# Side-chain replacements in a minibinder against RuvA

The target is the Holliday junction branch migration complex subunit RuvA from Thermotoga petrophila.

Target sequence: MIAGISGRVLKKSGNVLLVETKSGVVFEIVCDVQTSEEVEEGGECFLHTFLSVSQDGITLYGFSNERKKELFLSLTKVSRLGPKTALKIISNEDAETLVTMIASQDVEGLSKLPGISKKTAERIVMELKDEFESAGIKDMRIYHESLEALISLGYPEKQAREAVKHVYREGMKTSELIKEALKFLSQR

Starting binder sequence: GKDEKYLEKAVKALKEKQKKTKEPPSVRFVFEKGNREESIILGFNKEAMDKIKDPKSLVDLVSEALGMSKKATRKMLVNAAKNGLVETI

Co-folded model of the target and the binder:
């Protein structure tokens, strides 16, 4: 599978690029919004690419960095979540925030993204759980339980999320995470 | 067989289009899904067109450019060409 395409941008129409490679093959590449904003007509670019081939069509997707491509691929594995919706998700939120939302099982945060229902957000969290364990977040239940505990104690959701994210370490139990998060919140 | 025939038609169409236009010829592979069409455009500048002589050289060039195996590339191009139209960019 192609890892990336390097070339000159012949034309840019919204988030669709025509990129001419050194071999002389010109590709139509569909990008997320941020990636398309990082390139200019006549300029050189390198895009991390994925070729989607199906009976329904052939589309080459392009991303400014490997993290966005990996997240796109993970999202397209989710039932009833197609490439257009996946592209919309990564266009409307930075990759690190999206990873955090998925890893922390933040259904509410995900459901606020354009075109994402609560049911779709639940599906994303449920189906990507095992894949995101390799990102160093193994106990998503512990994160979710700790966050809900902090919210129940009266902390605003944003503050609770920041605290848990800041203090979380691999292998912590729920009680330990709550104690450290409260300590963090009391020192602000 | 008929797979080869589709690729031969694509090569011929590219060569015909190259003669008629100043812009890079392209192969637009079009798929119908209900009332919608989806496609990919593969353009070939003069240097690329000079390398394309037959189905094998077309497959080789696209395989190298996409970083795909020749078998996978051929399957993709045949599938697209069965339902696709050759156009210019």

All structures and binding effects described here are computed predictions, and however plausible, none has been measured.

## Step 1: A48D

A48D, in helix 2 of the starting binder, is predicted to diminish binding. The alanine rests against target G24, whereas the aspartate variant cannot be placed reliably. A charged group is probably hard to accommodate so close to the target backbone. The starting design remains the template.

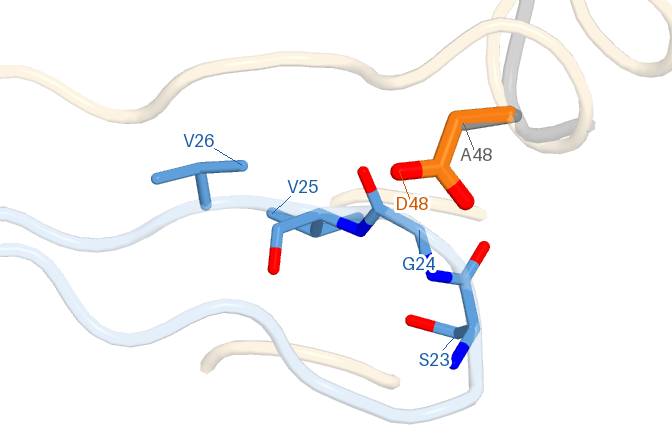
A48D laid onto the earlier pose, with the old side chain gray, the new one orange and target S23, G24, V25 and V26 blue. The close-ups each come from a single predicted structure, whose polar contacts are dashed; the description keeps to bonds found in a majority of the models.

## Step 2: E38N

The loop replacement E38N is expected to enhance affinity. Glutamate only grazes target D56 and G57, while asparagine settles against both, perhaps because it is shorter and is not repelled by D56. Although binder L66 loses contact with target I2, this variant becomes the template.

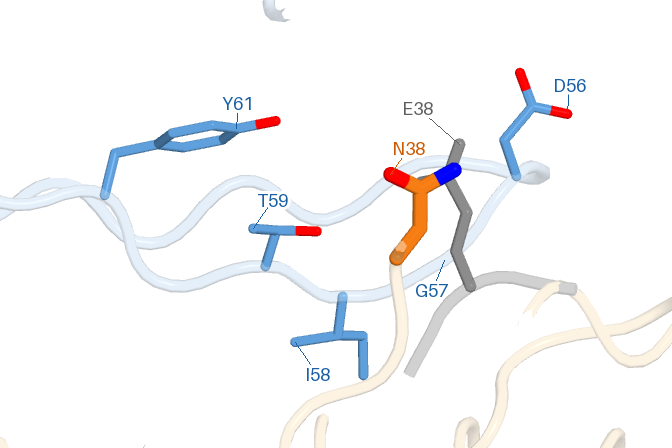
E38N near target D56, G57 and I58, with the old binder laid onto the new pose.

## Step 3: L66F

In helix 3, L66F is predicted to impair binding severely. Leucine lies against target F27, and with phenylalanine no dependable complex emerges. Both are hydrophobic, so the size and rigidity of the ring are the likely difficulty. L66 stays.

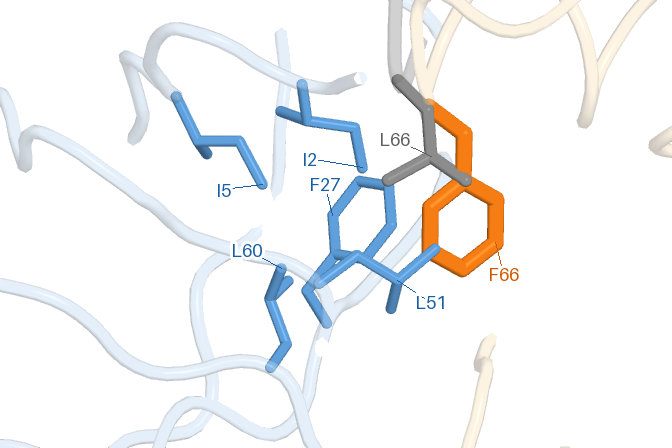
L66F among target I2, F27 and L51.

## Step 4: N38L

With N38L in the loop, the design is expected to be a much weaker binder. Leucine keeps the asparagine's contact with target D56 but gives up G57. A small polar side chain appears to suit this polar turn better than a branched hydrocarbon, and the template keeps N38.

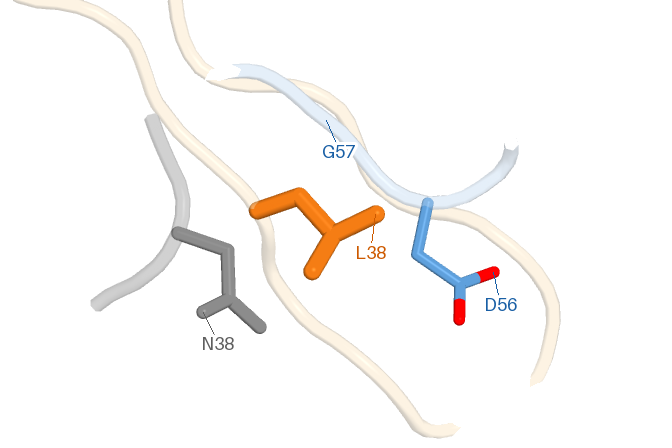
N38L beside target D56 and G57, with the old binder laid onto the new pose.

## Step 5: G67L

G67L, in the loop after helix 3, is predicted to be strongly deleterious. Glycine just brushes target I2, and the leucine variant has no well-defined binding mode. In this template the loop may lack room for a side chain, though so faint a contact explains little. G67 is retained.

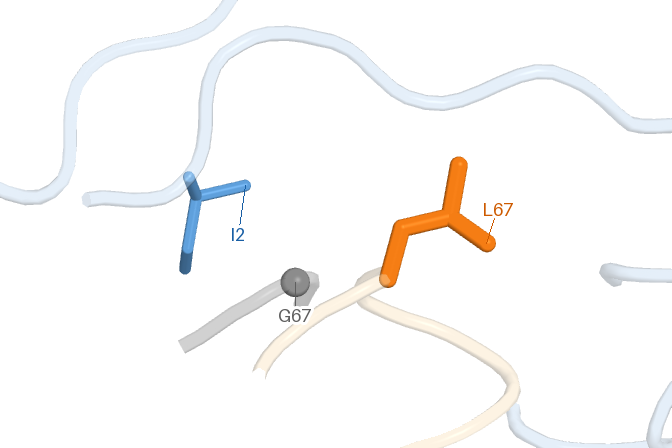
G67L next to target I2.

## Step 6: I41R

The strand 2 replacement I41R is predicted to boost binding. Like isoleucine, arginine lies against target E28 and shares a backbone hydrogen bond with it, but it also forms a salt bridge to the carboxylate. Elsewhere, binder R28 gains its own salt bridge to target E28, and binder F31 reaches target D56, so the benefit may have several sources. R41 enters the template.

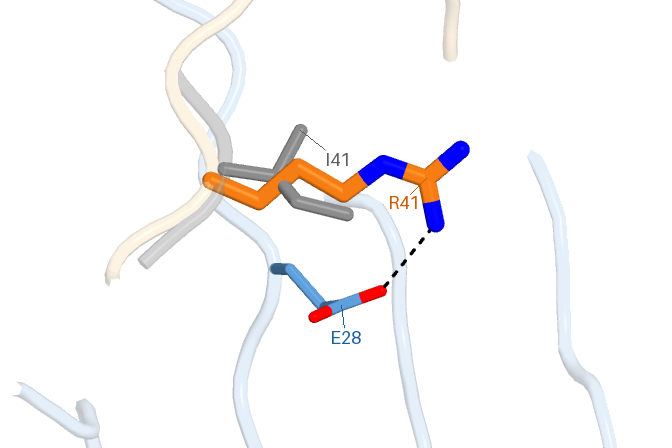
I41R opposite target E28.

## Step 7: G43L and L61Y

Together, G43L in strand 2 and L61Y in helix 3 are expected to reduce affinity sharply. In the template, G43 pairs its backbone with target V26, and L61 touches target V25. The variant cannot be positioned with confidence. Added bulk may crowd this target strand, but either replacement could be responsible, and neither is kept.

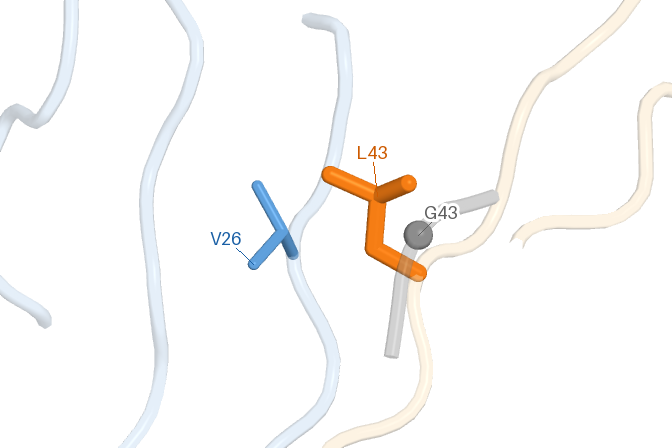
G43L beside target V26.

## Step 8: R41K and G43A

Combining R41K and G43A in strand 2 is predicted to diminish binding greatly. Lysine only skims target V26, F27 and E28, without the arginine's backbone hydrogen bond and salt bridge to E28. Alanine keeps the backbone bond to target V26 and now presses against that residue. Even a methyl group might disturb the strand pairing, although this step cannot separate the two replacements. Both are dropped.

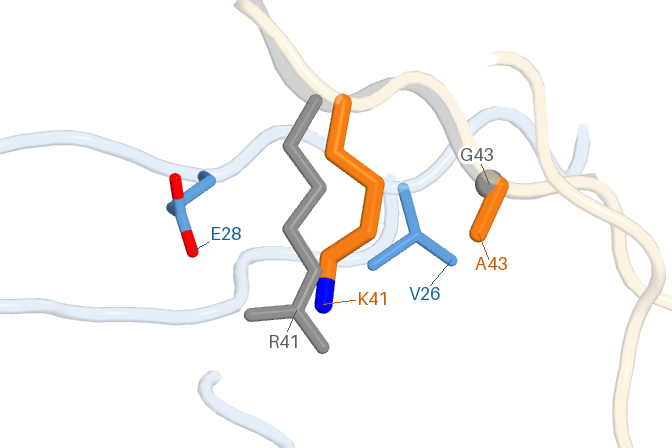
R41K and G43A with target V26 and E28.

## Step 9: L42K

L42K, also in strand 2, is expected to give a far weaker binder. Leucine makes a hydrophobic contact with target F27, while lysine yields no convincing bound arrangement. Burying a charge in this nonpolar patch is probably costly. The template is unchanged.

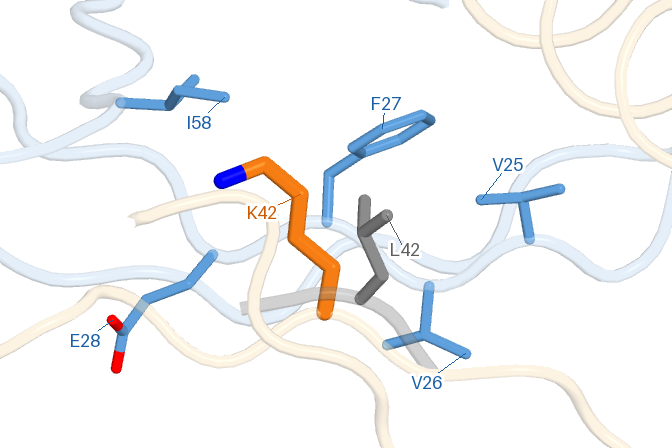
L42K near target V25, F27 and I58.

## Step 10: F31S

The loop replacement F31S is predicted to be neutral. Phenylalanine spreads across target residues S54 through I58. Serine keeps the contact with G57 and hydrogen bonds to the backbone of target Q55, which may offset the lost packing. The template keeps F31.

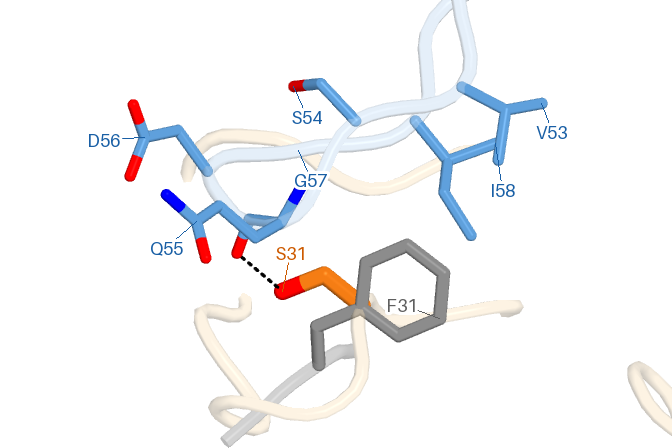
F31S along target V53 through I58.

## Step 11: G43Y

Placing G43Y in strand 2 is predicted to impair binding markedly. Tyrosine preserves the backbone bond to target V26 and adds packing against target L18 and V26. However, binder R28 loses its salt bridge to target E28, binder F31 its contact with target Q55, and binder N38 its backbone bond to target I58. Making room for the ring seems to unsettle the wider interface, and G43 stays.

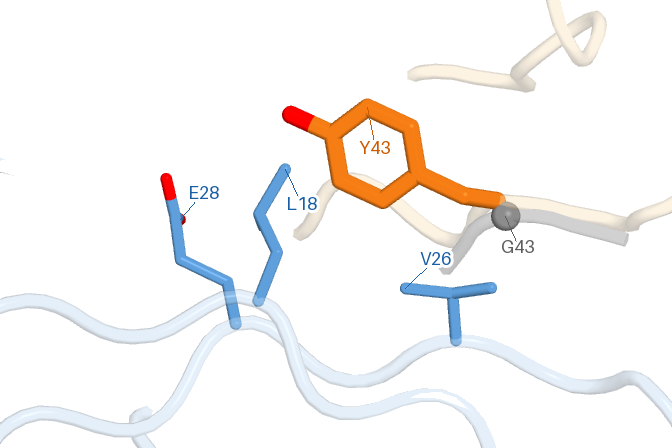
G43Y with target L18, V26 and E28.

## Step 12: F31S and M76Y

With F31S in the loop and M76Y in helix 4, the design is expected to be a stronger binder. Serine trades the broad phenylalanine contact for packing against target Q55 and a hydrogen bond to its backbone. Methionine touches target L51 and I58, whereas tyrosine touches V53 and I58. Binder F29 now meets target I58 and binder R41 adds a hydrogen bond to target E28, while binder E37 loses a salt bridge to target K84.

Since F31S alone is predicted to be neutral on the same template, the gain probably comes from the tyrosine ring fitting this hydrophobic surface, possibly with help from the serine. Both replacements are carried forward.

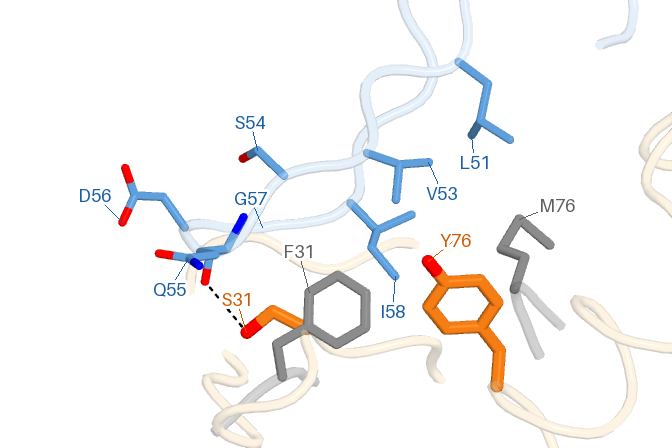
F31S and M76Y near target L51, V53, Q55 and I58.

## Step 13: L61R

In helix 3, L61R is expected to leave affinity about the same. Leucine sits against target V25, while arginine makes only glancing contact with target S23 and V25. Binder F29 and L66 also lose their contacts with target I58 and F27, respectively. The contacts do not explain why these losses are tolerated. L61 remains in the template.

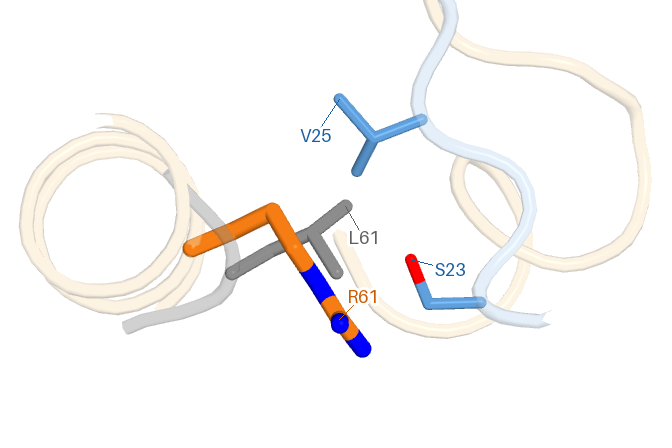
L61R beside target S23 and V25.

## Step 14: R41K

On its own, R41K in strand 2 is predicted to be neutral. Lysine maintains the hydrogen bonds and packing with target E28 but lacks the salt bridge, and binder S31 no longer rests against target Q55. The salt bridge therefore looks dispensable. This also points to G43A as the main liability in step 8, though the template has since changed. R41 is kept.

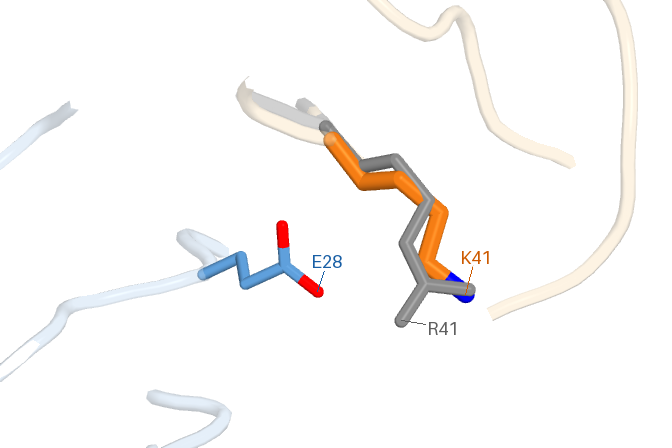
R41K opposite target E28.

## Step 15: G43L

G43L alone, in strand 2, is predicted to be highly deleterious. Leucine retains the backbone bond to target V26 and adds side-chain contact with it, while binder F29 parts from target I58. These modest changes hardly account for the outcome, but with the alanine and tyrosine variants they suggest that the strands pair best with no side chain here. Glycine stays.

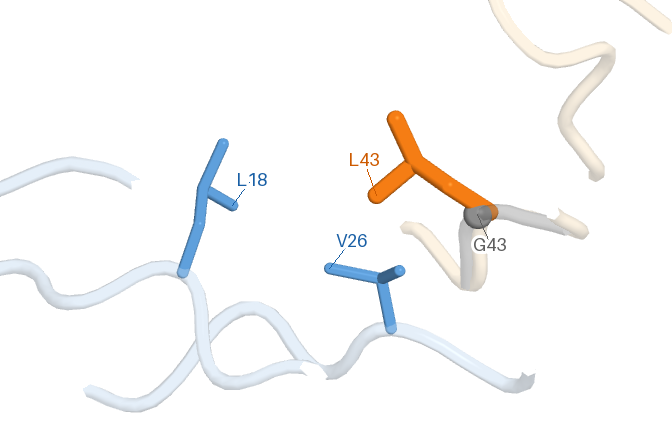
G43L with target L18 and V26.

## Step 16: R41T

The strand 2 replacement R41T is expected to reduce affinity substantially. Threonine still touches target E28 but loses the hydrogen bonds as well as the salt bridge. Packing also disappears between binder F29 and target I58, and between binder S31 and target Q55. Comparison with lysine suggests that the backbone bonds are the more important loss. The template keeps arginine.

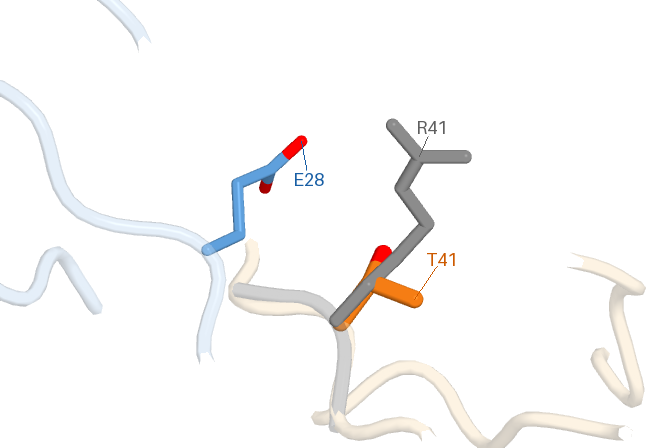
R41T next to target E28.

## Step 17: G67L

On the current template, the loop replacement G67L is predicted to have little effect on binding. Glycine here shares a backbone hydrogen bond with target M1, which leucine exchanges for packing against target M1 and I2. Binder F29 loses contact with target I58. The contrast with step 5 suggests that tolerance at this position depends on the rest of the design. The replacement is not adopted.

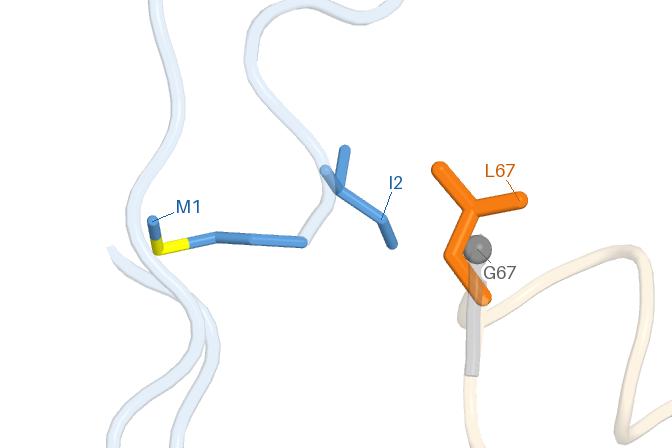
G67L beside target M1 and I2.

## Step 18: F29L

F29L, in strand 1, is predicted to improve binding. Phenylalanine lies against target I58, which leucine scarcely reaches, so the benefit probably arises in the neighbouring loop. Binder S31 swaps its hydrogen bond to the backbone of target Q55 for bonds to the backbones of S54 and G57, and binder K33 gains a backbone bond with Q55. The smaller side chain may let the two loops fit together more closely. L29 is kept.

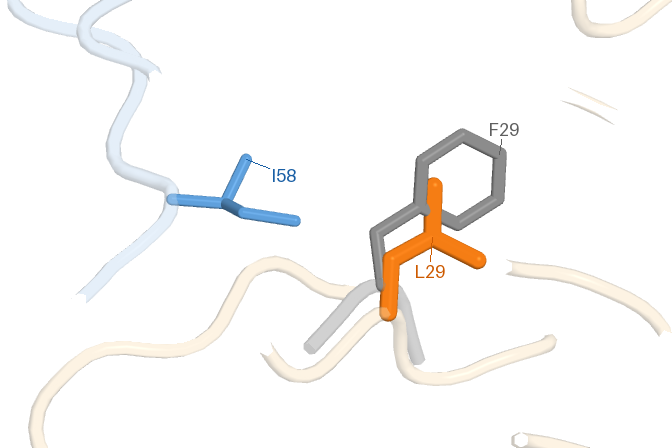
F29L near target I58.

## The final design

The best design carries F29L, F31S, E38N, I41R and M76Y. It is expected to be a far stronger binder than the starting design, and its interface is modelled with confidence.

Final binder sequence: GKDEKYLEKAVKALKEKQKKTKEPPSVRLVSEKGNRENSIRLGFNKEAMDKIKDPKSLVDLVSEALGMSKKATRKYLVNAAKNGLVETI

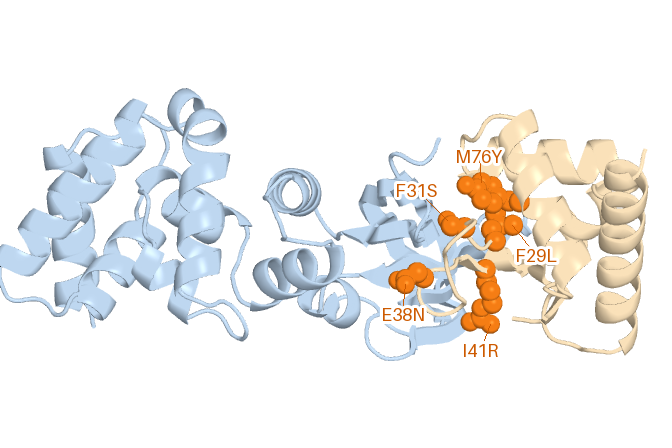
The whole final complex, with the target pale blue, the binder pale orange and side chains that differ from the start as orange spheres.

## What this target wants from a binder

The predictions favor backbone pairing with two stretches of the target. Binder R41, G43 and N45 bond to target E28, V26 and G24, while binder N38 and I40 bond to target I58. Glycine is preferred at binder position 43. Position 41 suits a long, positively charged side chain, either arginine or lysine, provided the backbone bonds survive.

Around this pairing, they favor hydrophobic side chains of fitting size: leucines at binder positions 42 and 66 against target F27, tyrosine at 76 against target I58, and leucine over phenylalanine at 29. Near the target's S54 to G57 turn, small polar residues do well, namely asparagine at binder position 38 and, alongside Y76, serine at 31.

The predictions argue against any of the side chains tried at binder position 43, and against threonine at 41, lysine at 42, aspartate at 48, leucine at 38 and phenylalanine at 66. They favor preserving the backbone hydrogen bonds across the interface over adding local packing.